Side-chain changes in an antibody Fv modelled against KhpA

The starting design was an antibody Fv whose heavy and light chains sat together against a helix-and-loop surface and a neighbouring strand of the RNA-binding protein KhpA from Sporolactobacillus. All structures and binding outcomes described here were computational predictions, and none was measured.

Target sequence (possibly a single domain of the protein): MEELIKAIVFPLIDDHEHVQIEKQEEPDHVTYVLTVAKQDMGKVIGRHGSVAEAVRTVVSAVGSAKGLDVRFLIRE

Starting design: VH: EVQLLESGGGLVQPGGSLRLSCAASGITDFGDYDMYWVRQAPGKGLEWIGSIHGGSSSNTYYADSAKGRFTISRDNSKNTLYLQMNSLRAEDTAVYYCARGLDPDTLAFDLWGQGTLVTVSS VL: DIQMTQSPSSLSASVGDRVTITCQASESYLDYNLAWYQQKPGKAPKLLIYRVDDLQSGVPSRFSGSGSGTDFTLTISSLQPEDFATYYCQQGYYDGTLIITFGGGTKVEIK

A model of the two together, with the target as the first chain:
Amino acid sequence: MEELIKAIVFPLIDDHEHVQIEKQEEPDHVTYVLTVAKQDMGKVIGRHGSVAEAVRTVVSAVGSAKGLDVRFLIRE
Amino acid sequence: EVQLLESGGGLVQPGGSLRLSCAASGITDFGDYDMYWVRQAPGKGLEWIGSIHGGSSSNTYYADSAKGRFTISRDNSKNTLYLQMNSLRAEDTAVYYCARGLDPDTLAFDLWGQGTLVTVSS
Amino acid sequence: DIQMTQSPSSLSASVGDRVTITCQASESYLDYNLAWYQQKPGKAPKLLIYRVDDLQSGVPSRFSGSGSGTDFTLTISSLQPEDFATYYCQQGYYDGTLIITFGGGTKVEIK
Repeated sequence: MEELIKAIVFPLIDDHEHVQIEKQEEPDHVTYVLTVAKQDMGKVIGRHGSVAEAVRTVVSAVGSAKGLDVRFLIRE
Repeated sequence: EVQLLESGGGLVQPGGSLRLSCAASGITDFGDYDMYWVRQAPGKGLEWIGSIHGGSSSNTYYADSAKGRFTISRDNSKNTLYLQMNSLRAEDTAVYYCARGLDPDTLAFDLWGQGTLVTVSS
Repeated sequence: DIQMTQSPSSLSASVGDRVTITCQASESYLDYNLAWYQQKPGKAPKLLIYRVDDLQSGVPSRFSGSGSGTDFTLTISSLQPEDFATYYCQQGYYDGTLIITFGGGTKVEIK
């Protein structure tokens, strides 16, 4: 999952060294938290949330294939 | 001075229609901004009603309370946003604000009009 | 739909006090588009904070935002007489459509 998120995000951003992905496990779901540099926030969100929505859709679909509720958050 | 000014509010009977306007002044490239309608019933909180994208698509989105009854449009040549309200109900009584989106990747409203009062009453 | 729960619904504080207002979202994956607004009686709302913790231009530095997951906070580090107002949090996201939800508001009164 983390490698998939990186594969989508890295081509879009400038500061790869600030990228962090944290996995937060809960009893009923898993959340992946992407941290990027402030200057890259707009690039990972995209116009009208298009990039963030695409990542969330892929993450949710992969999770569902494994019977898991997987969620995705973006932070700076 | 950059500002938004709503107009067209007033008293209307249930089932009636009303068209609100929002005139923008001092805004360069008005057509590039996402625009929003937000209402506030007397003594109550804020409620998003709907939005229209800037740029070429001008896609519209509506809260469930507005779907099928309200229509958002814009005329970028006149720097004006519109809200057509049909089938009005008493619960639509509110001050209606237009607002400008900060930018397309941020859902925050950095410029607001003064509001126009709509009263729906028999 | 995502609900935003603000607390407290009202508070009283003295000039100079540190004031904390909280906002709780019903779902955790939407925290990148969280904003705070100030509204004074008879006036339109004014944007204070966007994207959780970014201060809007012209807003005093005593205002700050923080939070993650479902829990978000607006802090006024030293309350001033001009800060008594109602404060709203707001979130938004795209997920097949657009959802924008405001919190119920917090009225701040000065003792």

The prefixes H: and L: mark the Fv's heavy and light chains, and unprefixed residues belong to the target. Numbering is sequential along each chain and follows no antibody scheme.

The heavy chain held the target's G46–G49 loop, with H:D34, H:H53 and H:P104 gathered around H48, while H:D105 lay against the helical residues G42 and I45. In the light chain, CDR-L1 reached from I45 and R56 to the L73–R75 strand, CDR-L2 faced K38, M41 and E76, and CDR-L3 met H48 and the helix bearing E53 and R56. Each mutant was made from, and compared with, the best design up to that point, called the parent.

1. The first mutant combined H:P104L in CDR-H3 with L:Y94E in CDR-L3. The proline had rested against R47 and shared a backbone hydrogen bond with H48, and the tyrosine had touched H48 and made a backbone hydrogen bond to R56. Predicted binding was weaker, and the parent was kept. The mutant could not be placed reliably on the target. Losing both a rigid proline and an aromatic ring beside H48 may have loosened the hold on that loop, but the two effects were not separated.

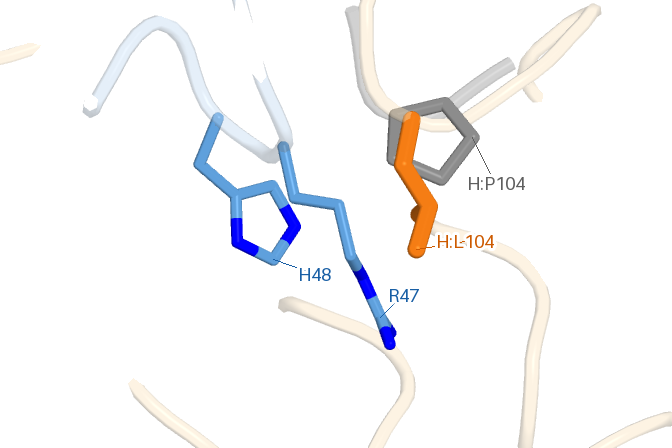
H:P104L beside R47 and H48, with the old side chain in gray, the new one in orange and target residues in blue, as in all the close-ups. Each close-up shows one of several predicted models, with close polar atoms joined by dashes; some don't hold up in repeat predictions, and the text doesn't count them.

2. L:D54L replaced a CDR-L2 aspartate that formed a salt bridge with K38 but also lay near the like-charged E76. The predicted effect was neutral, so the change was not adopted. Leucine only grazed K38. Elsewhere, L:L30 gained contact with R56, while H:D105 and L:Y32 lost contact with I45. Relief from repulsion by E76 may have roughly offset the lost salt bridge.

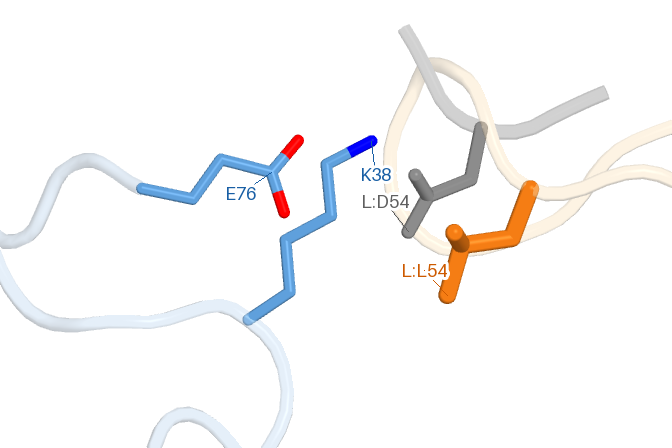
L:D54L with target residues K38 and E76.

3. H:P104D was paired with L:D31N, altering the proline at R47 and H48 and a CDR-L1 aspartate that formed a salt bridge with R75. The mutant ranked about level with the parent, which stayed in place. H:D104 preserved the backbone bond to H48, touched both loop residues and added a salt bridge with R47. L:N31 made no lasting contact, and H:D105 came away from G42. One ion pair had apparently been traded for another.

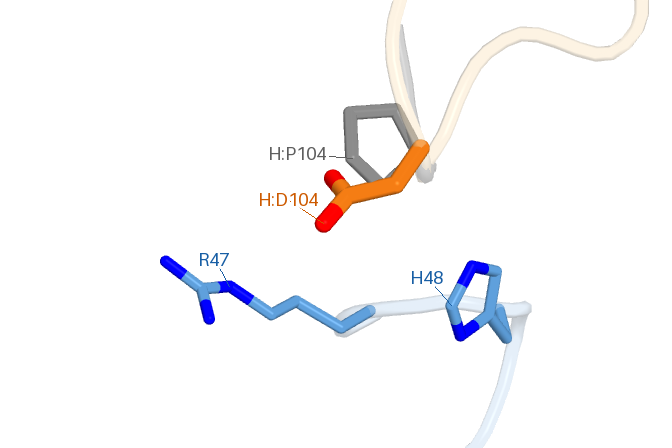
H:P104D with target residues R47 and H48.

4. H:D34Y changed the CDR-H1 aspartate that lay against H48 and hydrogen-bonded to it. This was predicted to diminish binding greatly and was discarded. No dependable binding arrangement emerged. A short carboxylate is a good partner for a histidine ring, and the much larger tyrosine probably could not reproduce that bond in the space available.

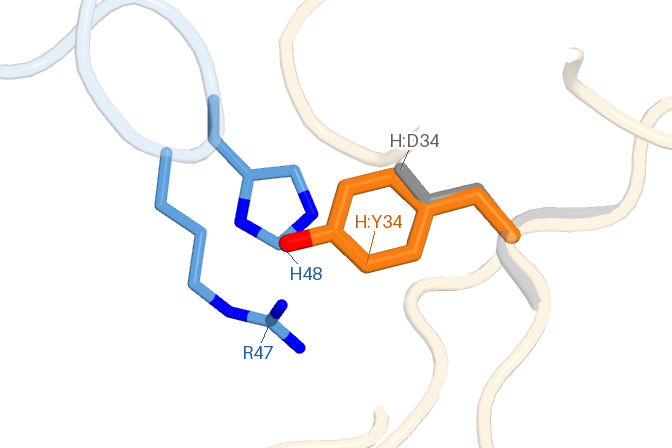
H:D34Y laid onto the parent's pose, with R47 and H48.

5. H:D34L, H:P104S and L:G96R were made together. The original residues had supplied, respectively, a hydrogen bond to H48, contact with both R47 and the H48 backbone, and a backbone bond from CDR-L3 to E53. The modelled interaction got far weaker, and the parent was retained. The mutant's position on the target was uncertain. Leucine's inability to hydrogen-bond through its side chain offered one explanation, consistent with mutant 4, although either other change could have contributed.

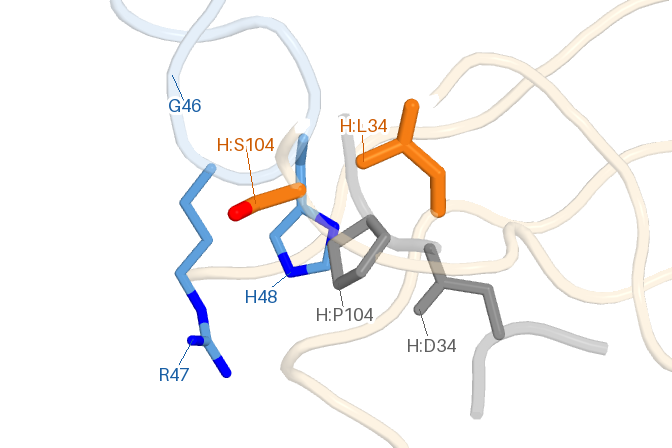
H:P104S and H:D34L with target residues G46, R47 and H48.

6. L:D95F removed a CDR-L3 carboxylate that sat close to the like-charged E53. Predicted binding was essentially unchanged, and the aspartate was kept. The phenylalanine leaned against R56. Neither this contact nor the removal of the charge produced a net gain, suggesting that the position was fairly tolerant.

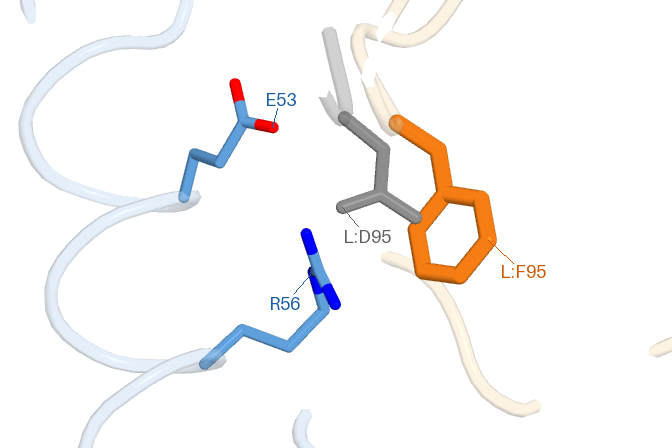
L:D95F with target residues E53 and R56.

7. L:D54N put an amide in place of the aspartate lying between its salt-bridge partner K38 and the acidic E76. The predicted effect was strongly positive, and this mutant became the parent. Asparagine hydrogen-bonded to both K38 and E76, and new salt bridges joined L:R51 to E76 and L:D53 to K38. An amide can both donate and accept hydrogen bonds, which suits a site between opposite charges. Leucine had also removed the charge without a net benefit, so the gain probably required neutrality and polarity together.

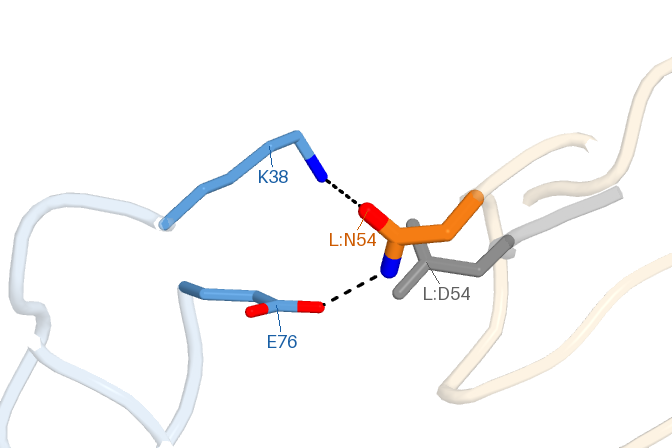
L:D54N with target residues K38 and E76.

8. L:Y32R exchanged a CDR-L1 tyrosine, which rested on I45 in the new parent, for arginine. The mutant ranked worse and was dropped. The arginine lay against I74 and R75 instead, bringing its positive charge close to that of R75. Lost hydrophobic contact with I45 and charge repulsion were both plausible costs.

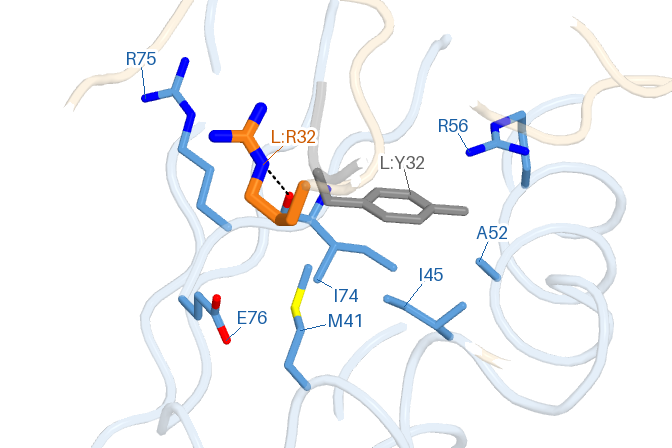
L:Y32R with M41, I45, A52, R56 and the I74–E76 stretch of the target.

9. This mutant carried H:G55D, L:D95E and L:G96S. H:G55 in CDR-H2 had only brushed R47, L:D95 had been near the like-charged E53, and L:G96 had made a backbone bond to E53. There was no appreciable predicted effect, and none of the changes was retained. H:D55 skimmed R47 and H48, L:E95 found no stable partner, and L:S96 kept only marginal contact with E53. The framework residue L:S68 gained a hydrogen bond to R75. These small gains and losses may have cancelled.

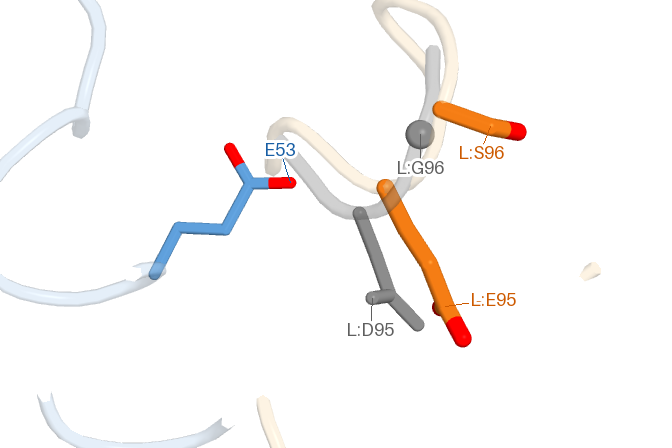
L:D95E and L:G96S with target residue E53.

10. H:D34F placed a nonpolar ring at the position that hydrogen-bonded to H48. Predicted binding was much weaker, leaving the parent unchanged. As with tyrosine, the complex could not be modelled with confidence. The two single mutants together pointed to a need for a small, polar partner for H48, though they did not distinguish crowding from loss of the bond.

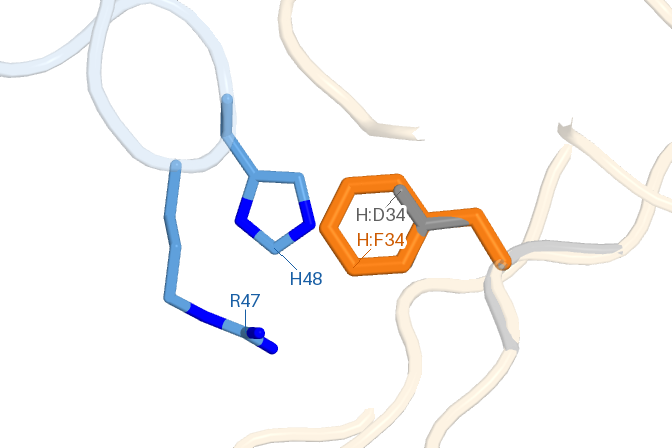
H:D34F laid onto the parent's pose, with R47 and H48.

11. H:P104I and L:Y32R replaced the proline at R47 and H48 and the tyrosine on I45. The pair ranked far worse and was set aside. No reliable pose was obtained. L:Y32R had already been unfavorable alone, and a branched isoleucine may have added to the loss by altering the CDR-H3 backbone next to H48.

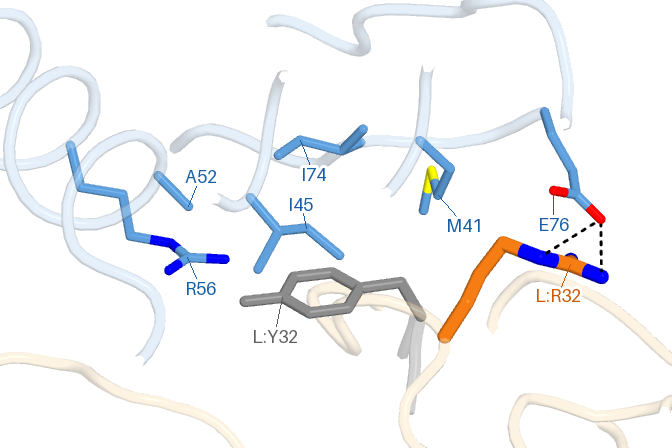
L:Y32R with target residues M41, I45, A52, R56, I74 and E76.

12. H:D105Y was combined with L:Y94W. The aspartate had lain against G42 and I45, and the tyrosine had touched H48 and made a backbone bond to R56. Together the changes were predicted to boost binding, and both passed into the next parent. H:Y105 covered G42 and I45, while L:W94 lay against H48 and G49 without the bond to R56. Broad rings probably suited these surfaces, where glycines leave the backbone exposed and I45 offers no partner for a charge. The share due to each change was unknown.

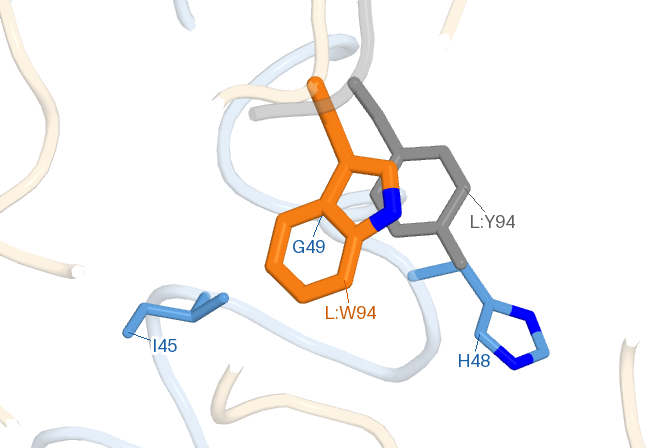
L:Y94W with target residues I45, H48 and G49.

13. H:P104L, L:Y29K and L:G96L were introduced together. In the parent, the proline met R47 and H48, the CDR-L1 tyrosine made only glancing contact with L73, and the glycine backbone bonded to E53. The predicted effect was negative, so the parent stood. H:L104 preserved the proline's contacts and L:K29 still just reached L73, but L:L96 had no persistent contact. The missing E53 bond was the visible loss, yet mutant 9 had given it up without a net penalty, so the contacts did not fully explain the result.

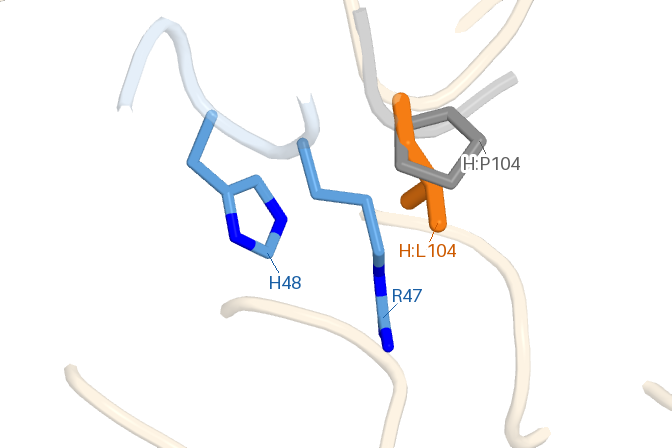
H:P104L with target residues R47 and H48.

14. H:H53W and H:G54I in CDR-H2 were accompanied by L:D31E. The histidine had touched and hydrogen-bonded to H48, the glycine had scarcely reached R47 and H48, and the aspartate by now only grazed L73 and I74. The modelled interaction got stronger, and all three changes were carried forward. H:W53 lay against H48 without the hydrogen bond, H:I54 rested on R47, and L:E31 formed a salt bridge with R75. L:D95 also gained contact with E53. Fuller coverage of the loop and the longer reach of glutamate could each have helped.

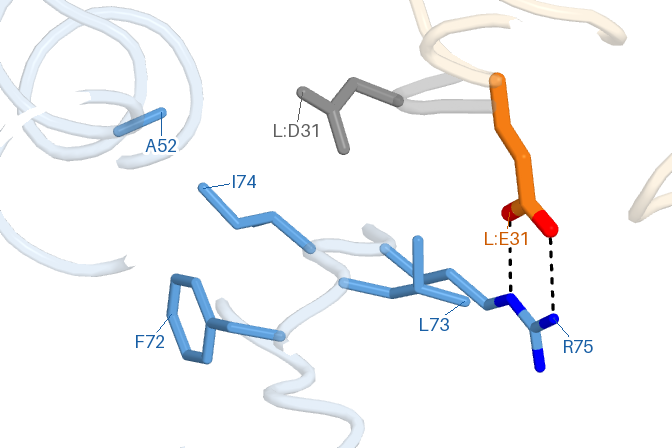
L:D31E with A52 and the F72–R75 stretch of the target.

15. H:Y105K, L:D53Y and L:N54L altered the tyrosine over G42 and I45, the aspartate paired with K38 and close to E76, and the asparagine bonded to both K38 and E76. Predicted binding fell sharply, and the mutant was not kept. Its placement on the target was unresolved. Dismantling the polar network of CDR-L2 while putting a charge beside I45 probably weakened two parts of the interface at once.

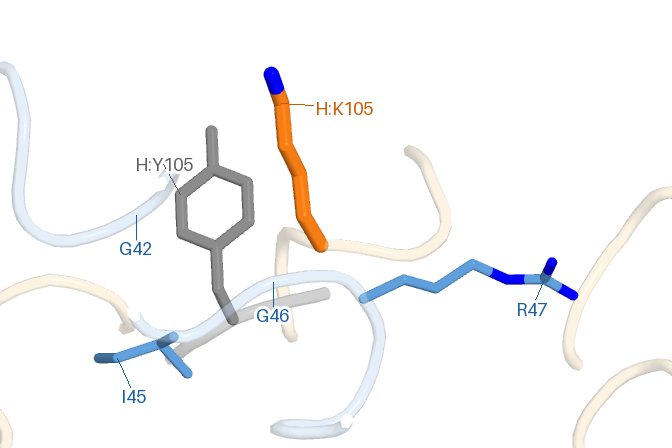
H:Y105K with target residues G42, I45, G46 and R47.

16. H:Y105D, L:Y32F and L:D95S were made together. In the parent, H:Y105 covered G42 and I45, L:Y32 touched M41, I45 and I74, and L:D95 lay against E53 while forming a salt bridge with R56. This mutant ranked far worse, and the parent was retained. H:D105 and L:F32 touched the same residues as their predecessors, L:S95 only brushed E53, and L:W94 gained contact with I45. Likely costs were the lost R56 salt bridge and the return of a small, charged residue to a nonpolar patch, although the missing hydroxyl of L:Y32 could also have mattered.

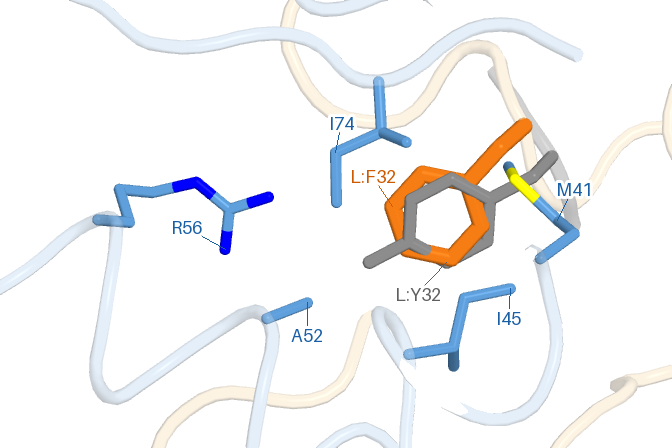
L:Y32F with target residues M41, I45, A52, R56 and I74.

The best design overall was mutant 14, which carried H:H53W, H:G54I, H:D105Y, L:D31E, L:D54N and L:Y94W. Its interface was modelled with confidence, and its predicted binding was far stronger than that of the starting design.

Final design: VH: EVQLLESGGGLVQPGGSLRLSCAASGITDFGDYDMYWVRQAPGKGLEWIGSIWIGSSSNTYYADSAKGRFTISRDNSKNTLYLQMNSLRAEDTAVYYCARGLDPYTLAFDLWGQGTLVTVSS VL: DIQMTQSPSSLSASVGDRVTITCQASESYLEYNLAWYQQKPGKAPKLLIYRVDNLQSGVPSRFSGSGSGTDFTLTISSLQPEDFATYYCQQGYWDGTLIITFGGGTKVEIK

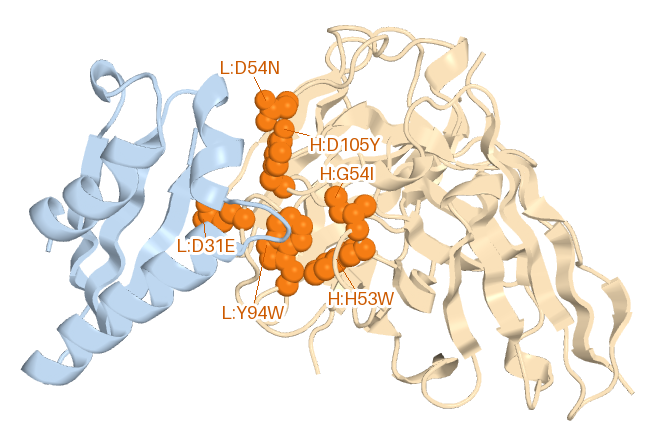
The whole final complex, with the target in pale blue, the binder in pale orange and side chains that differ from the start as orange spheres.

Taken together, the predictions favored enclosing the target's R47–G49 loop, with the small hydrogen-bonding H:D34 at H48, a backbone bond from H:P104, and large nonpolar side chains at H:53, H:54 and L:94. They favored aromatic residues at H:105 and L:32 over the M41, G42 and I45 surface, and acids at L:31 and L:95 within reach of R75 and R56. Support for most of these choices came from combined changes. The clearest single gain came from a neutral amide at L:54, bridging K38 and E76 alongside the salt bridges of L:R51 and L:D53. The predictions argued against bulky rings at H:34, against a positive charge at L:32 beside R75, and against stripping the polar groups from CDR-L2.